Nanobody design against hemerythrin

The nanobody covers a helical face of hemerythrin from Chaetopterus variopedatus, together with a connecting loop and the target's N-terminal tail. This surface mixes hydrophobic side chains with polar and charged ones. All structures and changes in binding described here come from computation, with nothing measured experimentally.

Target sequence: MSMTPVNNTYGVPEPFIWNDSFAVFYENLDNEHKQLFQAVFALANENSEGSIKNLLDVTVNHFNDEEGMMVKNNYASYKDHKKMHDNFVAVLKSLKTSDVNEKILNWAKDWLVEHIKTTDFKYKGLLG

Starting nanobody: EVQLVESGGGLVQAGGSLRLSCVASGITLRDDLLAWYRQPPGNERDWVATILNGLKAYADSVKGRFTVSRDNAKNTLYLQMNSLEPEDTATYYCWDYDYRIWGQGTLVTVSS

Predicted complex (target, then binder):
């Protein structure tokens, strides 16, 4: 699997809030996805070092949990999926308040929507 | 009419350096979110680096060795590649997030 660029065709909810169309049907992962949406929404409304750190922390926690489930269940696409995660985290780690604008926020929203609906949906029913 | 054209690839020995260019025509790169990707022979495209204004981010495998930059006057995106390794062998593509377009690629071969 390649690391495709963000090319989201699913639309981004406005306001940026999780809804049932994003469900992957693992309660822990769906709750963590909700926290991701909340963290991006919060950064969009308050551009601060704290908001950036919270988005990073929520993202890393979620990716670690999701990847852990993949390893436990011998998920075939684990390595490619993790690479997408690591790349997104690399962007977040480089982010400073001076970098935050509507374009990077739209990119992050596009990434999350596309990642969940194209990449995460592939693991439905396969992580135990 | 809208194109991204990469150049600067070639054969280089391990430890060497290359600078890749991506020149845009038909669009202005100034405020776009831009990225470099690479496709090793027989493999999928891998993300290398992203630039948006002052933001620069890198894949772990190239961090510290590669630098992305932009010259708005020349409408050109650059990738400076230092300390090249054989694993860096790939076709390198530039990508413009705003227009959702790829360049055609430039081949980099790193020999031991």
């Amino acid at each position: 699997m390649s690391m495709t660029p963000v090319n989201n065709t699913y639309g981004v909810p406005e306001p940026f809030i999780w809804n049932d169309s994003f469900a992957v049907f693992y309660e822990n992962l769906d709750n963590e996805h909700k926290q991701l949406f909340q963290a991006v929404f919060a950064l969009a409304n308050e551009n601060s070092e704290g908001s950036i750190k919270n988005l990073l922390d929520v993202t890393v926690n979620h990716f670690n949990d999701e990847e852990g489930m993949m390893v436990k269940n011998n998920y075939a696409s684990y390595k490619d999926h993790k690479k997408m995660h690591d790349n997104f985290v690399a962007v977040l780690k480089s982010l400073k308040t001076s970098d935050v604008n509507e374009k990077i926020l739209n990119w992050a929203k596009d990434w999350l929507v596309e990642h969940i609906k194209t990449t995460d949906f592939k693991y439905k029913g396969l992580l135990g | 009419e809208v194109q991204l054209v990469e150049s600067g690839g070639g054969l280089v020995q391990a430890g060497g350096s290359l600078r890749l260019s991506c020149v845009a025509s038909g669009i202005t790169l100034r405020d776009d979110l831009l990225a470099w990707y690479r496709q090793p022979p027989g493999n999928e495209r891998d993300w290398v680096a992203t630039i948006l204004n002052g933001l620069k981010a890198y894949a772990d495998s190239v961090k510290g060795r590669f630098t992305v930059s932009r010259d708005n006057a020349k409408n050109t995106l650059y990738l400076q590649m230092n300390s090249l390794e054989p694993e860096d062998t790939a076709t390198y593509y530039c990508w413009d997030y705003d227009y959702r377009i790829w360049g055609q690629g430039t081949l980099v071969t790193v020999s031991s």

Numbering runs sequentially along each chain rather than by an antibody scheme. Mutations are always in the nanobody, and hemerythrin residues are marked "target". Each variant is built on and compared with the parent, the best design up to that point.

1. Q: What follows from G54→Q and L55→Y, both in CDR2? A: Predicted affinity is much lower, and the starting design remains the parent. There, G54 grazes target D99, while L55 rests against target S94 and D99. The variant cannot be placed reliably on the target. Two larger side chains may crowd the loop, but no contacts are available to confirm this.

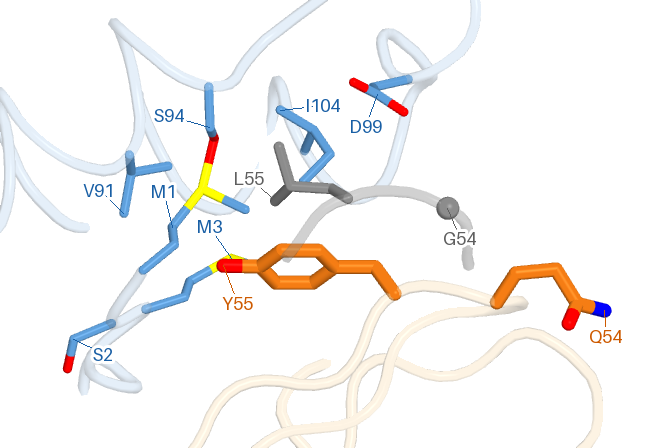
L55→Y and G54→Q with target residues including S94 and D99; close-ups show old side chains in gray, new ones in orange and the target in blue. Each close-up shows one of several predicted models, with close polar atoms joined by dashes; a bond that most other predictions lack is treated as absent in the text.

2. Q: How does D31→Q in CDR1 fare with L55→G in CDR2? A: The pair is predicted to be very damaging and is dropped. Position 31 loses its backbone hydrogen bond to target K103. G55 gains one to target D99 but gives up leucine's packing, and neighboring K56 loses its bond to target S94. New contacts elsewhere apparently cannot compensate.

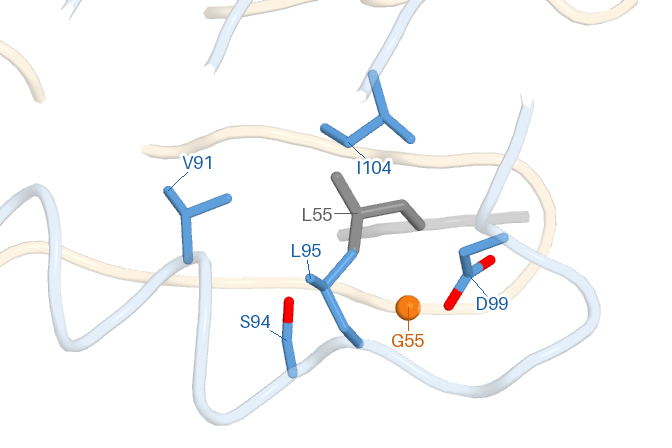
L55→G with target V91, S94, L95, D99 and I104.

3. Q: What is the effect of L52→F and K56→R in CDR2? A: Predicted affinity is higher, and this variant becomes the parent. L52 reached only target I104, whereas the phenylalanine ring also lies against target N101 and K103. R56 retains lysine's backbone hydrogen bond to target S94, and the backbone of G54 now bonds to target D99. The ring's broader coverage is a plausible cause, though the two mutations are not tested separately.

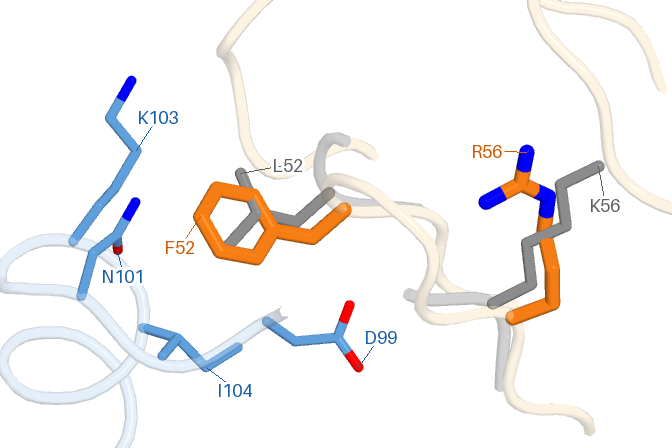
L52→F and K56→R with target D99, N101, K103 and I104.

4. Q: What happens when F52→L in CDR2 accompanies D98→W in CDR3? A: Predicted affinity falls far below the parent's, so neither is kept. Leucine again meets only target I104. W98 leans on target E102 and K103, but cannot form the salt bridge that aspartate made with that lysine. Losing both ring contact and charge pairing at target K103 probably outweighs the added bulk.

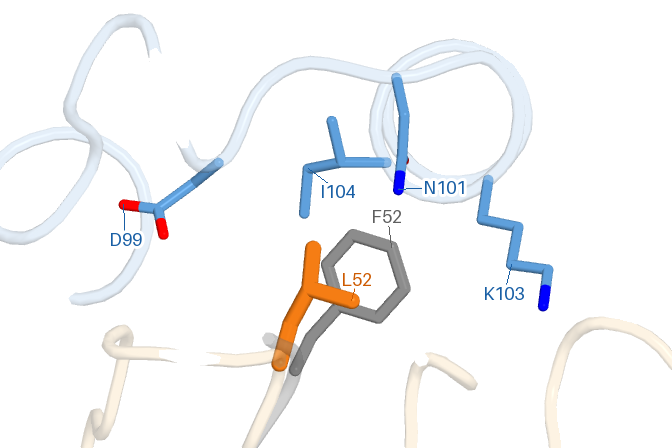
F52→L with target D99, N101, K103 and I104.

5. Q: How do D32→Y in CDR1 and L55→R in CDR2 compare with the parent? A: They are predicted to be highly damaging, and the parent stands. D32 formed a salt bridge with target K103, and L55 nestled against target S94, L95 and D99. No dependable bound arrangement emerges for the variant. Arginine might suit the nearby aspartate, but it is probably a poor substitute for leucine beside target L95.

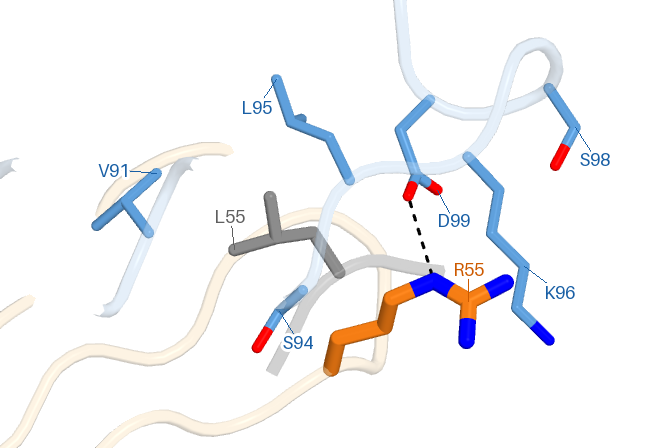
L55→R with target residues including S94, L95 and D99.

6. Q: What comes of D32→A in CDR1 with G54→T in CDR2? A: This combination is predicted to be advantageous and becomes the new parent. T54 keeps the backbone hydrogen bond to target D99 and adds one through its hydroxyl. L33 gains contact with target I104, N53 with target D99, and Y97 with target K103. A32 gives up the salt bridge to target K103, so that bridge appears dispensable here, although neither mutation can be credited alone.

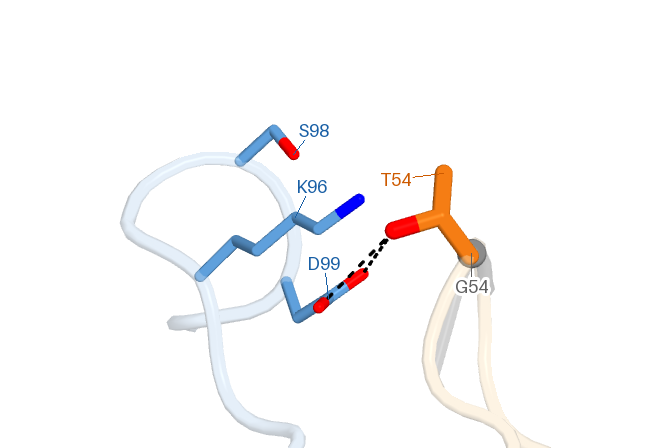
G54→T with target K96, S98 and D99.

7. Q: What results from L33→E in CDR1 and F52→A in CDR2? A: Predicted affinity is far lower, and both are discarded. In the parent, L33 lies against target I104 and W107, with F52 also covering target I104. The variant's position on the target is too uncertain to interpret. Putting a charge beside this hydrophobic patch while removing the ring would be expected to weaken it.

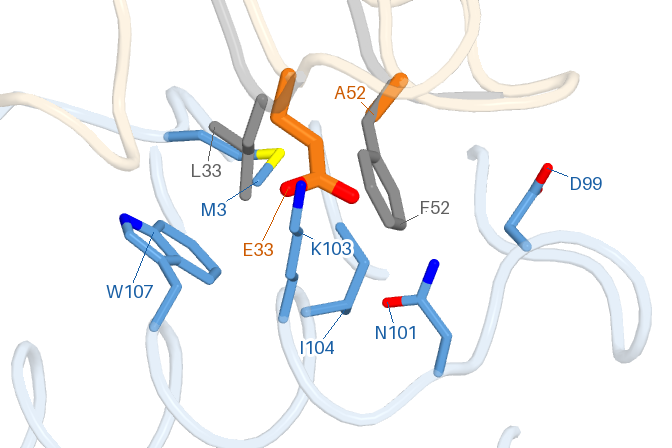
L33→E and F52→A with target residues including K103, I104 and W107.

8. Q: Where do F52→S and L55→M in CDR2 leave the design? A: Its predicted affinity is much lower, so the parent is unchanged. M55 preserves leucine's contacts with target V91, S94 and L95. S52, however, only brushes target D99 and I104, and Y97 loses its contact with target K103. The missing ring is the likelier cause, though methionine may contribute.

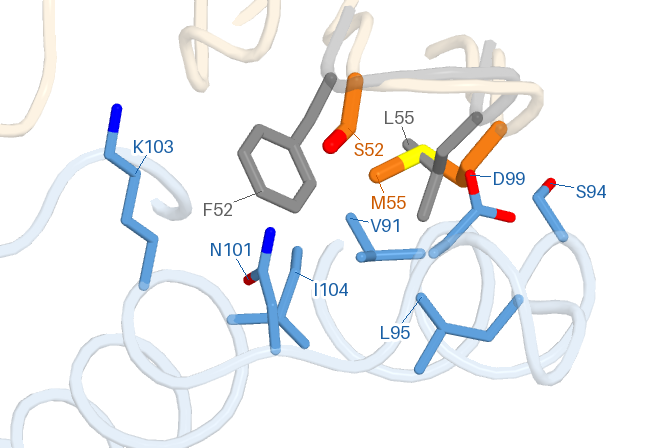
L55→M and F52→S with target residues including V91, L95, K103 and I104.

9. Q: What do A32→G in CDR1 and F52→G in CDR2 do? A: Predicted affinity is lower, and the variant is set aside. Position 32 remains marginal to the interface, while G52 has no lasting contact with the target. Y97 also loses contacts with target K103 and the backbone of target W107, suggesting that the ring helps support the surrounding interface. The contacts do not explain why this loss is milder than with serine.

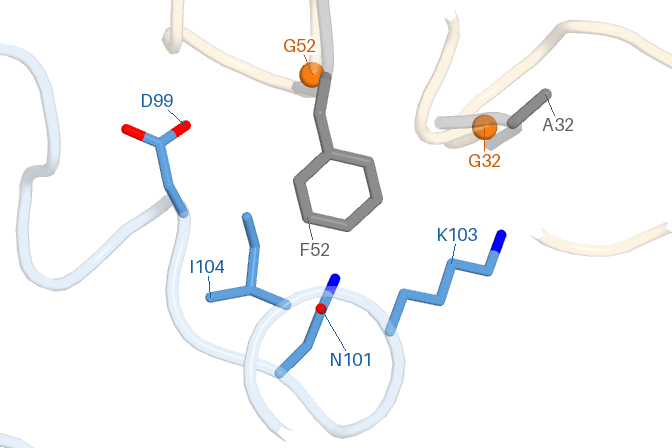
F52→G and A32→G with target D99, N101, K103 and I104.

10. Q: How does T54→Y in CDR2 perform with Y97→N in CDR3? A: The pair is predicted to be damaging and is not retained. Y54 keeps only the backbone bond to target D99. Y97 lay against target K103 and W107, and hydrogen-bonded to target D110 and the backbone of target N106 and W107. N97 merely skims target W107, probably because it lacks tyrosine's reach and flat surface.

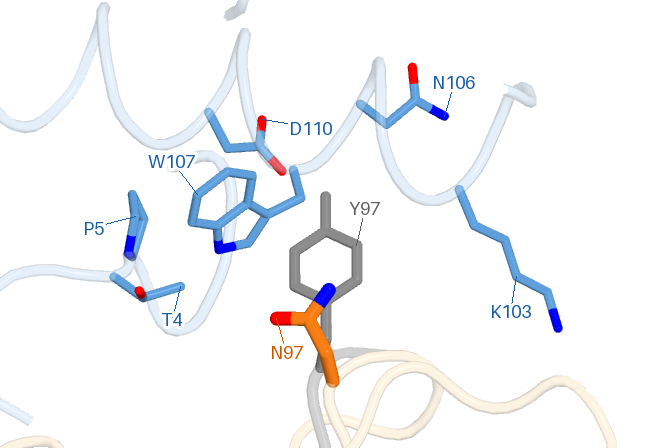
Y97→N with target residues including K103, N106, W107 and D110.

11. Q: What is the outcome of L55→H in CDR2 with W95→M in CDR3? A: Predicted affinity drops steeply, and the parent stays. L55 sat against target V91, S94 and L95, and W95 against target P5 and V6 in the tail. The computation settles on no trustworthy complex. A more polar residue at one site and the loss of a broad ring at the other could each weaken hydrophobic contact.

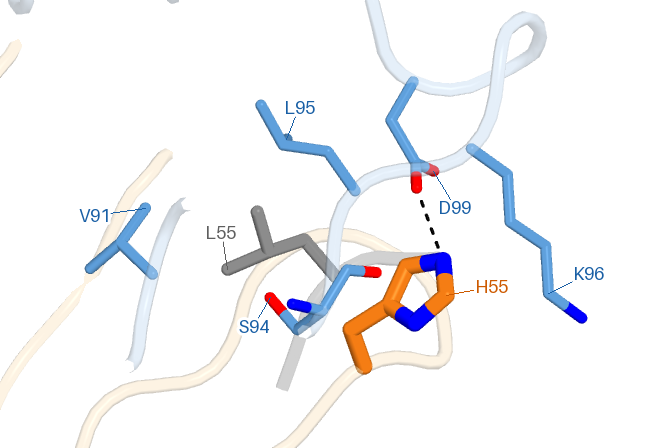
L55→H with target residues including V91, S94 and L95.

12. Q: What about the adjacent CDR2 mutations F52→N and N53→K? A: They are predicted to be severely damaging and are left behind. N52 makes only glancing contact where the ring sat, and K53 forms no salt bridge with target D99 despite the opposite charge. L55 also loses touch with target V91 and L95, suggesting that the loop sits less snugly.

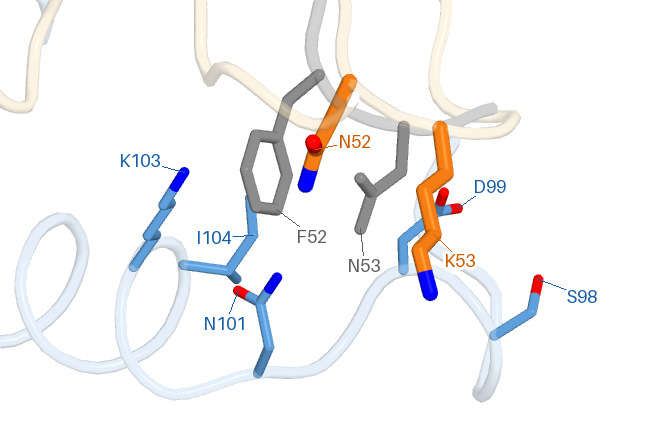
F52→N and N53→K with target S98, D99, N101, K103 and I104.

13. Q: How does the design respond to N53→D and A57→G in CDR2? A: With much lower predicted affinity, the variant does not replace the parent. Neutral N53 rested against target D99, whereas D53 brings a negative charge close to it. G57 lacks the methyl group that met target V91, and L33 loses contact with target I104. Repulsion and lost packing may both contribute.

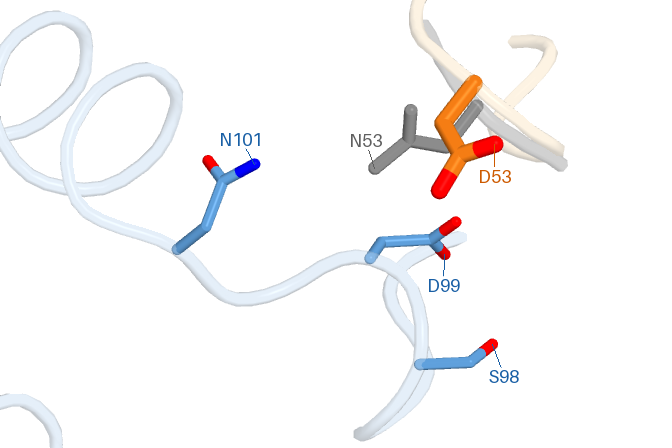
N53→D with target S98, D99 and N101.

14. Q: What follows from D31→A in CDR1 with A57→M in CDR2? A: Both are dropped, as the pair is predicted to be very damaging. D31 bonded to target K103 through its backbone, which alanine could in principle still do. Methionine may be too long for the space A57 fills beside target V91. That remains conjecture, since the variant has no reliable modelled placement.

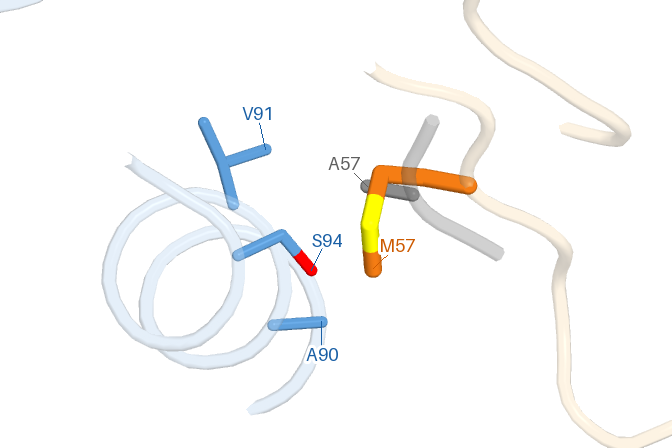
A57→M with target A90, V91 and S94.

15. Q: What effect do L55→W and R56→Y have in CDR2? A: Predicted affinity is far lower, and the parent is retained. W55 spreads onto target D99 and I104 and hydrogen-bonds to target S94, but the backbone bonds from positions 55 and 56 disappear. L33 also loses target I104, and W47 loses target A90. The large ring may gain its contacts by displacing its neighbors.

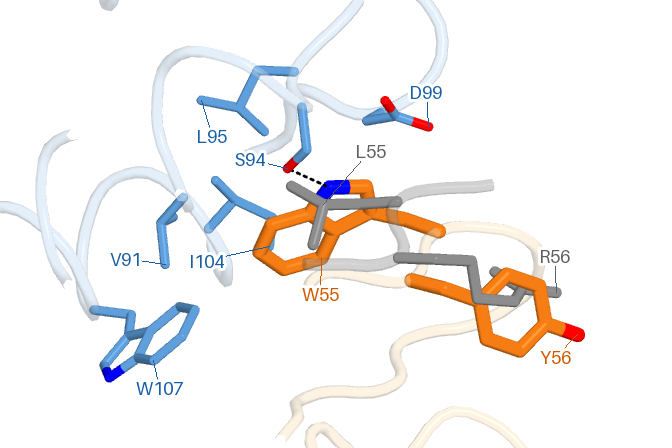
L55→W and R56→Y with target residues including S94, D99 and I104.

16. Q: How do Y97→F and R100→L in CDR3 fare? A: Predicted affinity is lower, so neither is adopted. F97 still lies against target W107 but loses tyrosine's hydrogen bonds and its contact with target K103. L100 only grazes target N7, where arginine formed a salt bridge with target D110. Leaving that aspartate without either polar partner probably explains the decline.

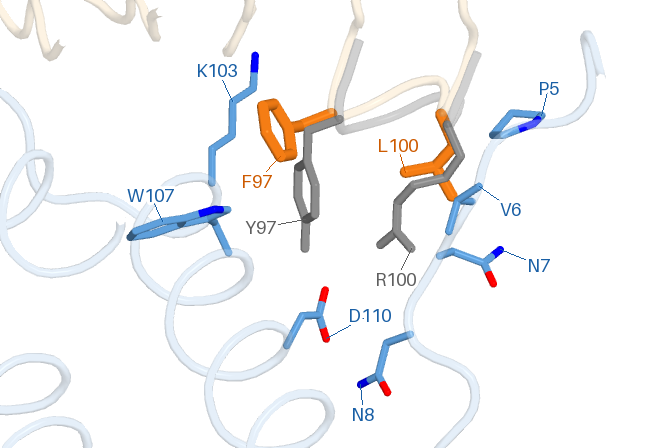
Y97→F and R100→L with target residues including N7, W107 and D110.

The best design is variant 6, which carries D32→A, L52→F, G54→T and K56→R. Its modelled interface is confident, and its predicted affinity is much higher than that of the starting nanobody.

Final nanobody: EVQLVESGGGLVQAGGSLRLSCVASGITLRDALLAWYRQPPGNERDWVATIFNTLRAYADSVKGRFTVSRDNAKNTLYLQMNSLEPEDTATYYCWDYDYRIWGQGTLVTVSS

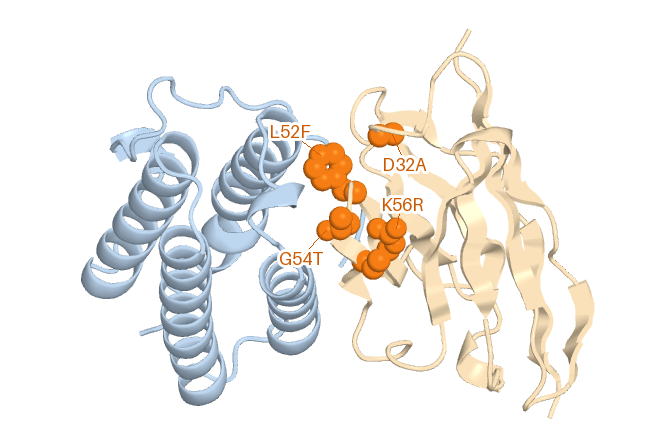
The final complex, with the target in pale blue, the nanobody in pale orange and side chains that differ from the start as orange spheres.

What does this target want from a binder? Mutations always come in pairs here, so preferences at single positions are inferences. The predictions favor an aromatic ring at 52 over target N101, K103 and I104, with hydrophobic L33 alongside. Near target D99 they favor neutral N53 and a small hydrogen-bonding residue such as T54. Leucine at 55 and alanine at 57 suit the surface around target V91, and R56 keeps a backbone bond to target S94.

In CDR3, the predictions favor tyrosine at 97, with its ring against target W107 and its hydroxyl available for bonding. They also favor complementary charges, D98 for target K103 and R100 for target D110. W95 and the framework residues Y37 and W102 hold the target's tail, while W47 and D46 meet the helix carrying target K83 to V91, though these framework positions are untested.

The predictions argue against shrinking position 52, replacing L55, placing acidic residues at 33 or 53, and stripping target D110 of its partners. They favor a close fit that preserves neighboring contacts over extra bulk.